# Mutating a minibinder against an HxlR-type protein

The target is an HTH (helix-turn-helix) hxlR-type domain-containing protein from Actinomycetes, or possibly one domain of it.

Target sequence: MPGPCEGWGDDAPLIRSILDRVGDKWGILVIAVLRDTPMRYRQLHRSVPGISQRMLTLTLRHLERDGLVTRTVYPEVPPRVDYALTHLGVSLLEHVLGLAAWASSHSDEIRCHRDEFDQRQSGVV

Starting binder, 63 residues: SKIYFTIVLLKNKDGLYIIIIAVADADEDGPTDFFFRVFSDEEEARRVYRREKRRLDREVAAQ

Co-folded model of the target and the binder:
Amino acid sequence: MPGPCEGWGDDAPLIRSILDRVGDKWGILVIAVLRDTPMRYRQLHRSVPGISQRMLTLTLRHLERDGLVTRTVYPEVPPRVDYALTHLGVSLLEHVLGLAAWASSHSDEIRCHRDEFDQRQSGVV
Amino acid sequence: SKIYFTIVLLKNKDGLYIIIIAVADADEDGPTDFFFRVFSDEEEARRVYRREKRRLDREVAAQ
């Protein structure tokens, strides 16, 4: 239902959906393996060991719905189906890699803060 | 239960090289761990990637 914050939230459901893709257990991995080359379903399944066919299919459907992956059918015998990142998918991956880089560049400082916090907690009776 | 690994080496737009390792357990719903390594030097990143790929392949083979 629309509410008093509707103008605030014109993009809110979309932003949350995209942030959910970043937190999706398999979504980021599928995006990462597709970065440099389109893949057929079986290639993709082999490139993400441990993912079930059910989870790969669901993950690809979500990524396609959000415009991060395209599915293209070529009229061969049998038909060939390729999955590839869109420009939007490549752009999203760049932001995810940016977060990894940020964490790496601050990792010693973060570890130091965590260690100090944990030492104070271990001293509490 | 069987453990699986995915390892990917990617270059970002700023010229950094990121290695992503994902760990999946056959009995769990989704990857259980992610590891990230970041390098500014391409040859170092590729050397580490090859070393880790071999190590992970051996670990899978030993299961």

The target's site is mostly helical, including Lys25, Trp26, Leu29, Arg35 and a stretch from Leu93 to Ser104, with a loop at Pro49 and Gly50. All structures and binding changes here are computed predictions, not measurements. Each mutant is made from the parent sequence, the best binder so far.

## Ile3Leu, Tyr4His, Arg37Leu

How would binding shift with leucine in place of Ile3 and Arg37, and histidine in place of Tyr4? It would probably not shift. On the first strand, histidine's ring rests against target Pro49 and Gly50 as tyrosine's does. The other positions make no lasting contact.

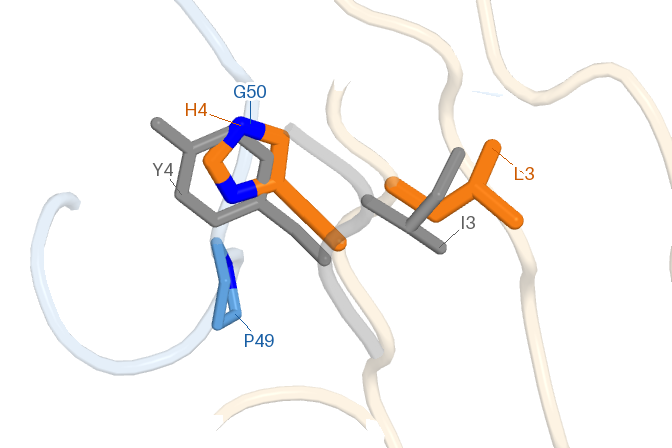
Tyr4His and Ile3Leu with target Pro49 and Gly50; old side chains are gray, new ones orange and target residues blue. Dashes in these pictures mark polar contacts in a single prediction; only those that persist from model to model count as bonds in the text.

## Gly30Asp, Lys53Leu

Do aspartate in place of Gly30 and leucine in place of Lys53 make a stronger binder or a weaker one? A much stronger one is predicted, and it becomes the parent sequence. Loop position 30 only grazes target Trp26 before and after, and helical position 53 stays off the interface, so neither explains the gain directly. Elsewhere, binder Ala24, Phe34 and Phe36 gain target Gly50, Ile28 and Val96, respectively.

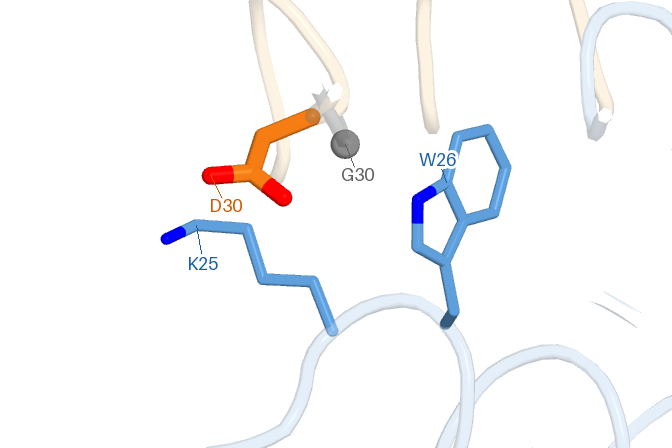
Gly30Asp with target Lys25 and Trp26.

## Lys13Ser, Asp33Glu, Phe36Met

With serine in place of Lys13, glutamate in place of Asp33 and methionine in place of Phe36, would the binder hold more firmly? No, probably about as firmly. Ser13 keeps the loop's backbone hydrogen bond to target Glu94 and adds another hydrogen bond. Met36, still nonpolar, keeps target Ala100 but loses Val96. Position 33 stays clear.

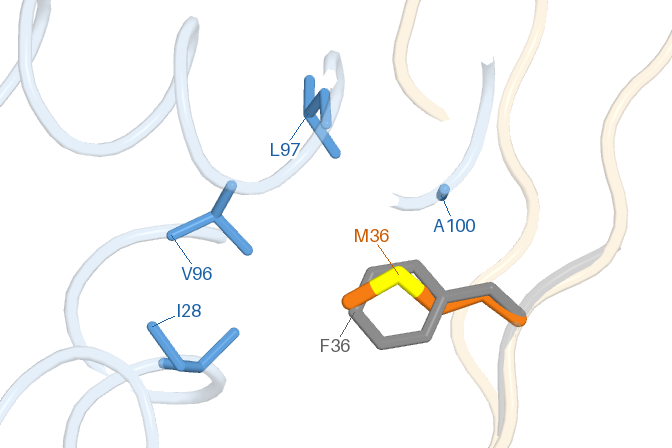
Phe36Met with target Ile28, Val96, Leu97 and Ala100.

## Ile18Lys, Ile20Val, Phe36Tyr

What happens with lysine in place of Ile18, valine in place of Ile20 and tyrosine in place of Phe36? Binding likely weakens sharply, and the binder cannot be reliably placed. The original strand residues face nonpolar target side chains, including Leu97 and Ala100, where burying a charge or hydroxyl may be costly.

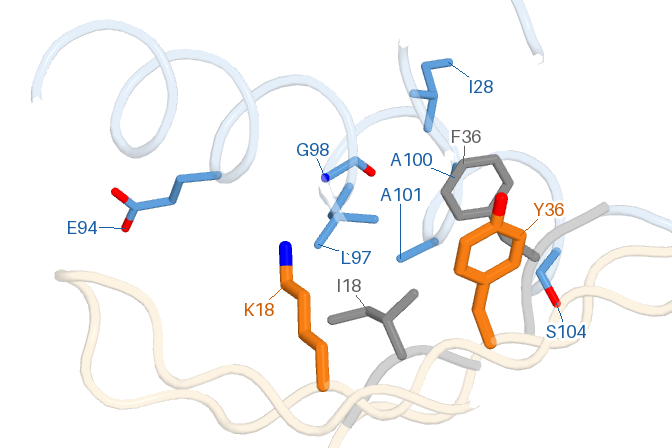
Phe36Tyr and Ile18Lys with target Ile28, Leu97 and Ala100.

## Ile18Phe, Asp29Pro, Glu59Met

Is binding stronger or weaker with phenylalanine in place of Ile18, proline in place of Asp29 and methionine in place of Glu59? It is predicted to be stronger, and all three mutations carry forward. Ile18 meets only target Leu97, whereas the broader ring also covers Ala100 and Ala101. Pro29 keeps a backbone hydrogen bond to target Trp26 and may stiffen its loop, while Met59 lies outside the interface. The contributions cannot be separated.

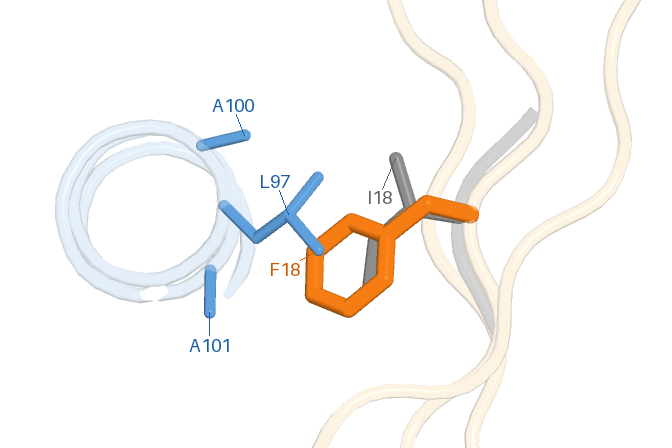
Ile18Phe with target Leu97, Ala100 and Ala101.

## Thr6Leu, Pro29Trp

Would leucine in place of Thr6 and tryptophan in place of Pro29 tighten the grip? No, the predicted grip is far looser, with no dependable bound arrangement. Leucine may crowd target Leu29, where threonine sits, and tryptophan may disturb the loop beside target Trp26.

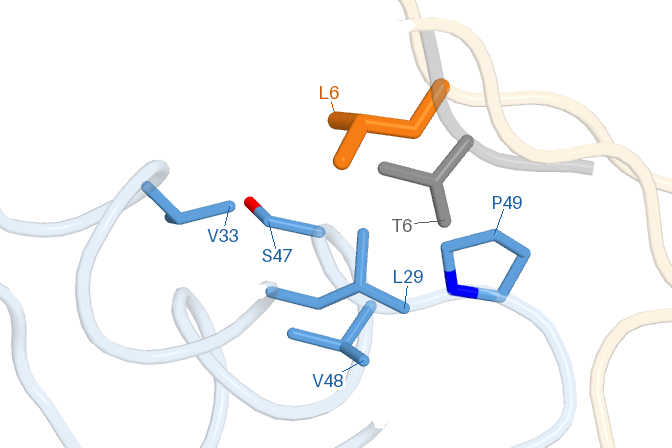
Thr6Leu with target Leu29, Val33 and Pro49.

## Tyr4Leu, Lys11Val, Pro29Met

How does binding respond to leucine in place of Tyr4, valine in place of Lys11 and methionine in place of Pro29? It likely weakens. All three keep their contacts, but binder Lys13 loses its hold on target Glu94, suggesting an indirect effect.

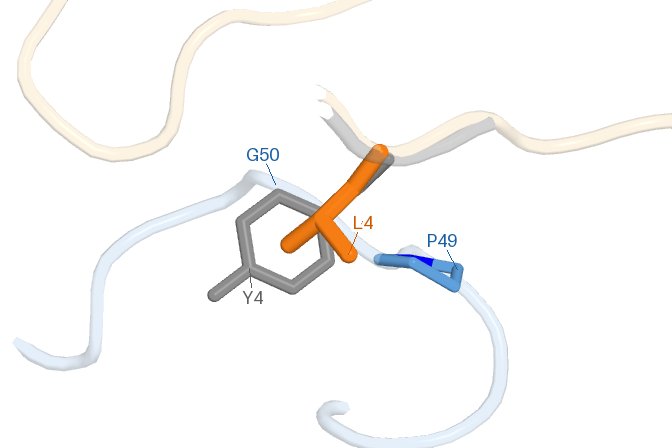
Tyr4Leu with target Pro49 and Gly50.

## Phe5Asp, Phe18Tyr, Phe34Tyr

Is a mutant with aspartate in place of Phe5 and tyrosine in place of Phe18 and Phe34 stronger or weaker? It is predicted to be far weaker, and its placement is uncertain. Phe5 skims target Pro49, Phe18 covers the target's Leu97 patch, and Phe34 lies against target Lys25, Ile28 and Leu29. Added polarity may suit these largely greasy surfaces poorly.

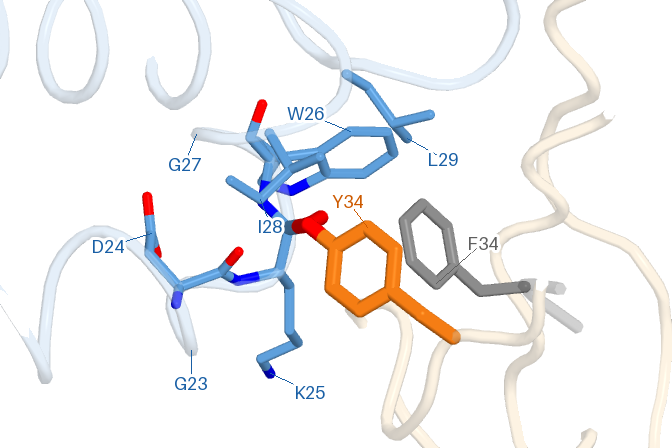
Phe34Tyr with target Lys25, Ile28 and Leu29.

## Phe5Tyr, Leu10Arg, Asp30Ser

Would the binder hold more firmly with tyrosine in place of Phe5, arginine in place of Leu10 and serine in place of Asp30? No, probably less firmly. Arg10 gains a salt bridge to target Asp36 and a hydrogen bond to the backbone of target Ala32, but gives up target Leu93 and Leu97, perhaps a poor trade. Binder Phe34 also loses target Leu29, while positions 5 and 30 remain peripheral.

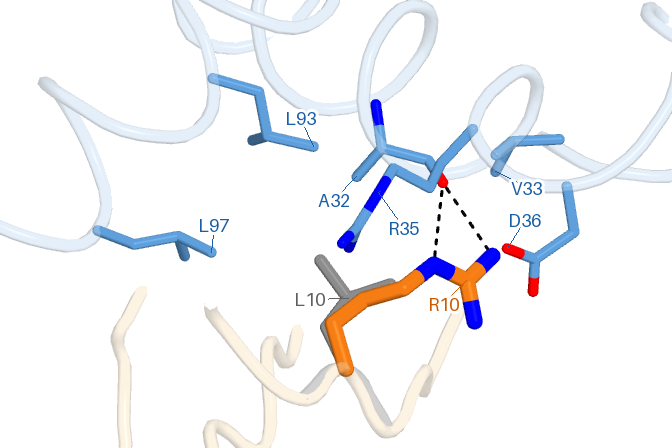
Leu10Arg with target Ala32, Asp36, Leu93 and Leu97.

## Lys11Asp, Val38Ser

What do aspartate in place of Lys11 and serine in place of Val38 do to binding? They likely weaken it greatly. Asp11 adds a salt bridge to target Arg35, and Ser38 replaces valine's packing against target Ala100 and Ser104 with a hydrogen bond to the latter. These polar bonds may not repay the cost of shedding water.

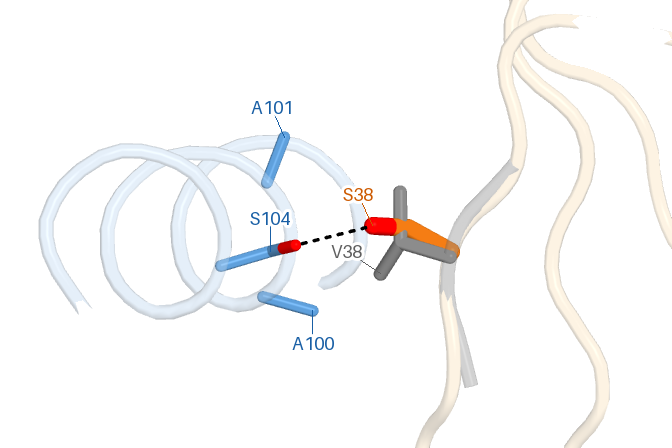
Val38Ser with target Ala100, Ala101 and Ser104.

## Lys11Val, Phe18Met, Pro31Arg

Do valine in place of Lys11, methionine in place of Phe18 and arginine in place of Pro31 strengthen or weaken binding? A large weakening is expected. Position 11 loses its backbone bond to target Arg35, though the earlier valine mutant keeps it. Met18 reaches only target Leu97, and Arg31 abandons proline's seat on target Lys25 and Trp26.

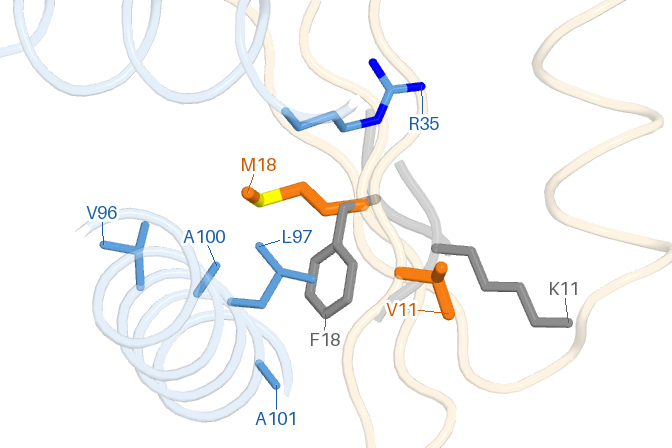
Phe18Met and Lys11Val with target Arg35, Leu97, Ala100 and Ala101.

## Phe5Ile, Ala24Leu, Phe36Tyr

Would isoleucine in place of Phe5, leucine in place of Ala24 and tyrosine in place of Phe36 give a firmer hold? No, probably a much weaker one. Position 5 still brushes target Pro49, and Leu24 keeps target Trp26 and Gly50, but Tyr36 loses target Leu97. The hydroxyl or leucine's bulk may fit badly.

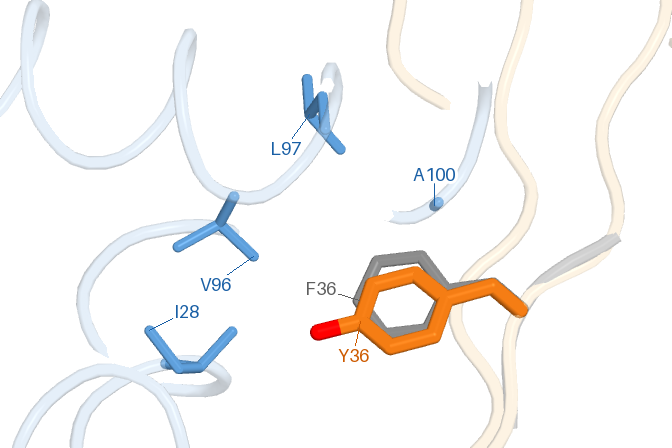
Phe36Tyr with target Ile28, Val96, Leu97 and Ala100.

## Leu16Ala, Pro31Arg

How would binding change with alanine in place of Leu16 and arginine in place of Pro31? It would likely fall steeply. Position 16 loses a faint touch on target Ala101. Arg31 again makes no lasting contact, and binder Ala24 and Pro29 also release target Trp26, suggesting that Pro31 helps shape this loop.

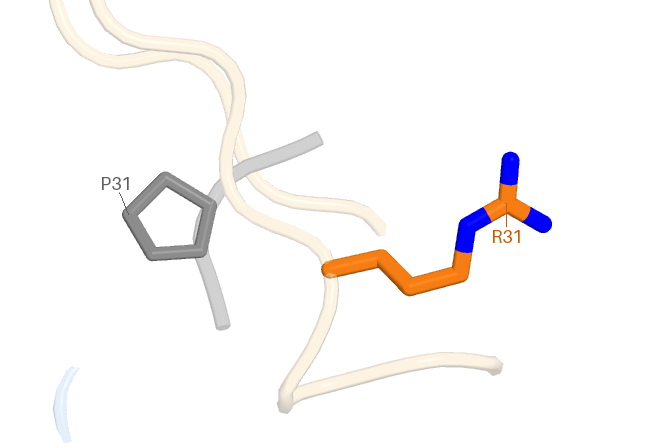
Pro31Arg, with the old binder overlaid on the new pose and no target residue near enough to draw.

## Phe5Trp, Thr6Met

Is the binder stronger or weaker with tryptophan in place of Phe5 and methionine in place of Thr6? It is modelled as much weaker. Met6 keeps target Leu29 and adds Val48 and Pro49, while Trp5 stays marginal. The contacts do not explain the loss.

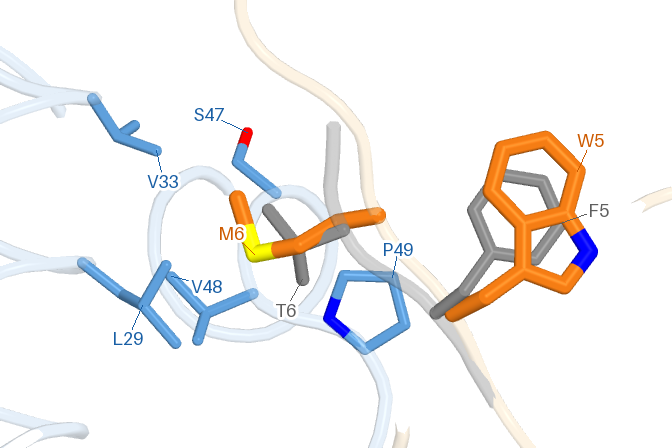
Thr6Met and Phe5Trp with target Leu29, Val48 and Pro49.

## Leu16Phe, Ala22Glu

Would phenylalanine in place of Leu16 and glutamate in place of Ala22 improve the hold? No, it is expected to be far weaker, and no convincing complex emerges. Ala22 sits against target Leu29, plausibly too tight and oily a spot for glutamate. Extra bulk near target Ala101 may also matter.

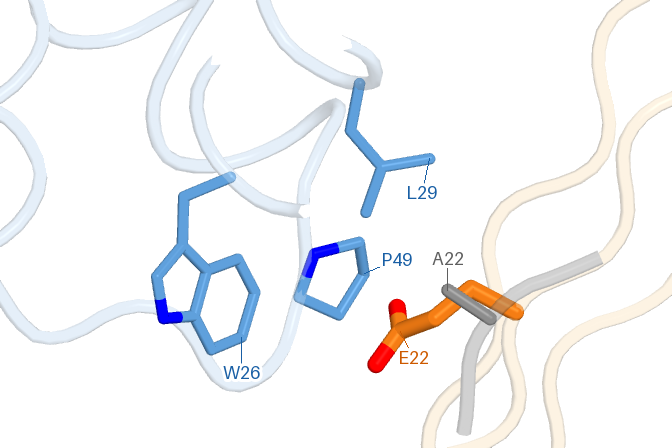
Ala22Glu with target Trp26, Leu29 and Pro49.

## Ser1Gly, Tyr4His

How would binding shift with glycine in place of Ser1 and histidine in place of Tyr4? It would probably stay the same. Position 1 remains off the interface, and histidine again preserves the contacts with target Pro49 and Gly50.

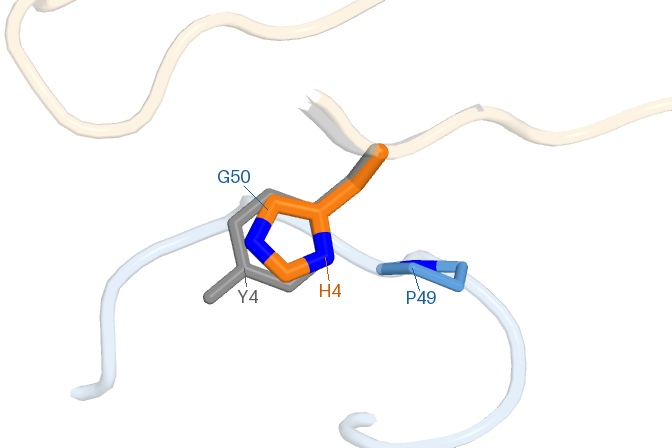
Tyr4His with target Pro49 and Gly50.

## What the target wants

The best design carries Ile18Phe, Asp29Pro, Gly30Asp, Lys53Leu and Glu59Met, and is predicted to bind far better than the starting binder.

Final sequence: SKIYFTIVLLKNKDGLYFIIIAVADADEPDPTDFFFRVFSDEEEARRVYRRELRRLDRMVAAQ

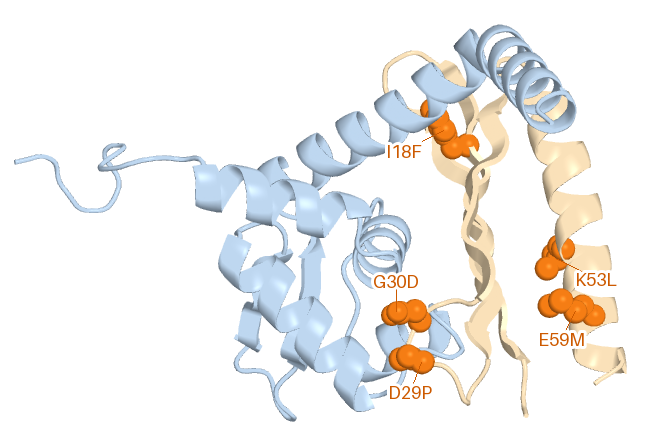
The final complex, with the target pale blue, the binder pale orange and mutated side chains as orange spheres.

The predictions favor a nonpolar sheet against the target's helices: binder Leu10, Phe18, Phe36 and Val38 along target Leu93 to Ser104, and binder Phe34 beside target Ile28 and Leu29. They favor small side chains at binder positions 6, 22 and 24, and Pro31 against target Lys25 and Trp26. Binder positions 11, 13 and 29 supply backbone hydrogen bonds, and histidine at 4, serine at 13 and methionine at 36 appear tolerated.

Because every mutant combines mutations, these preferences are inferences. The predictions argue against charges or hydroxyls on the nonpolar face, extra bulk at position 6, and trading hydrophobic packing for new polar bonds.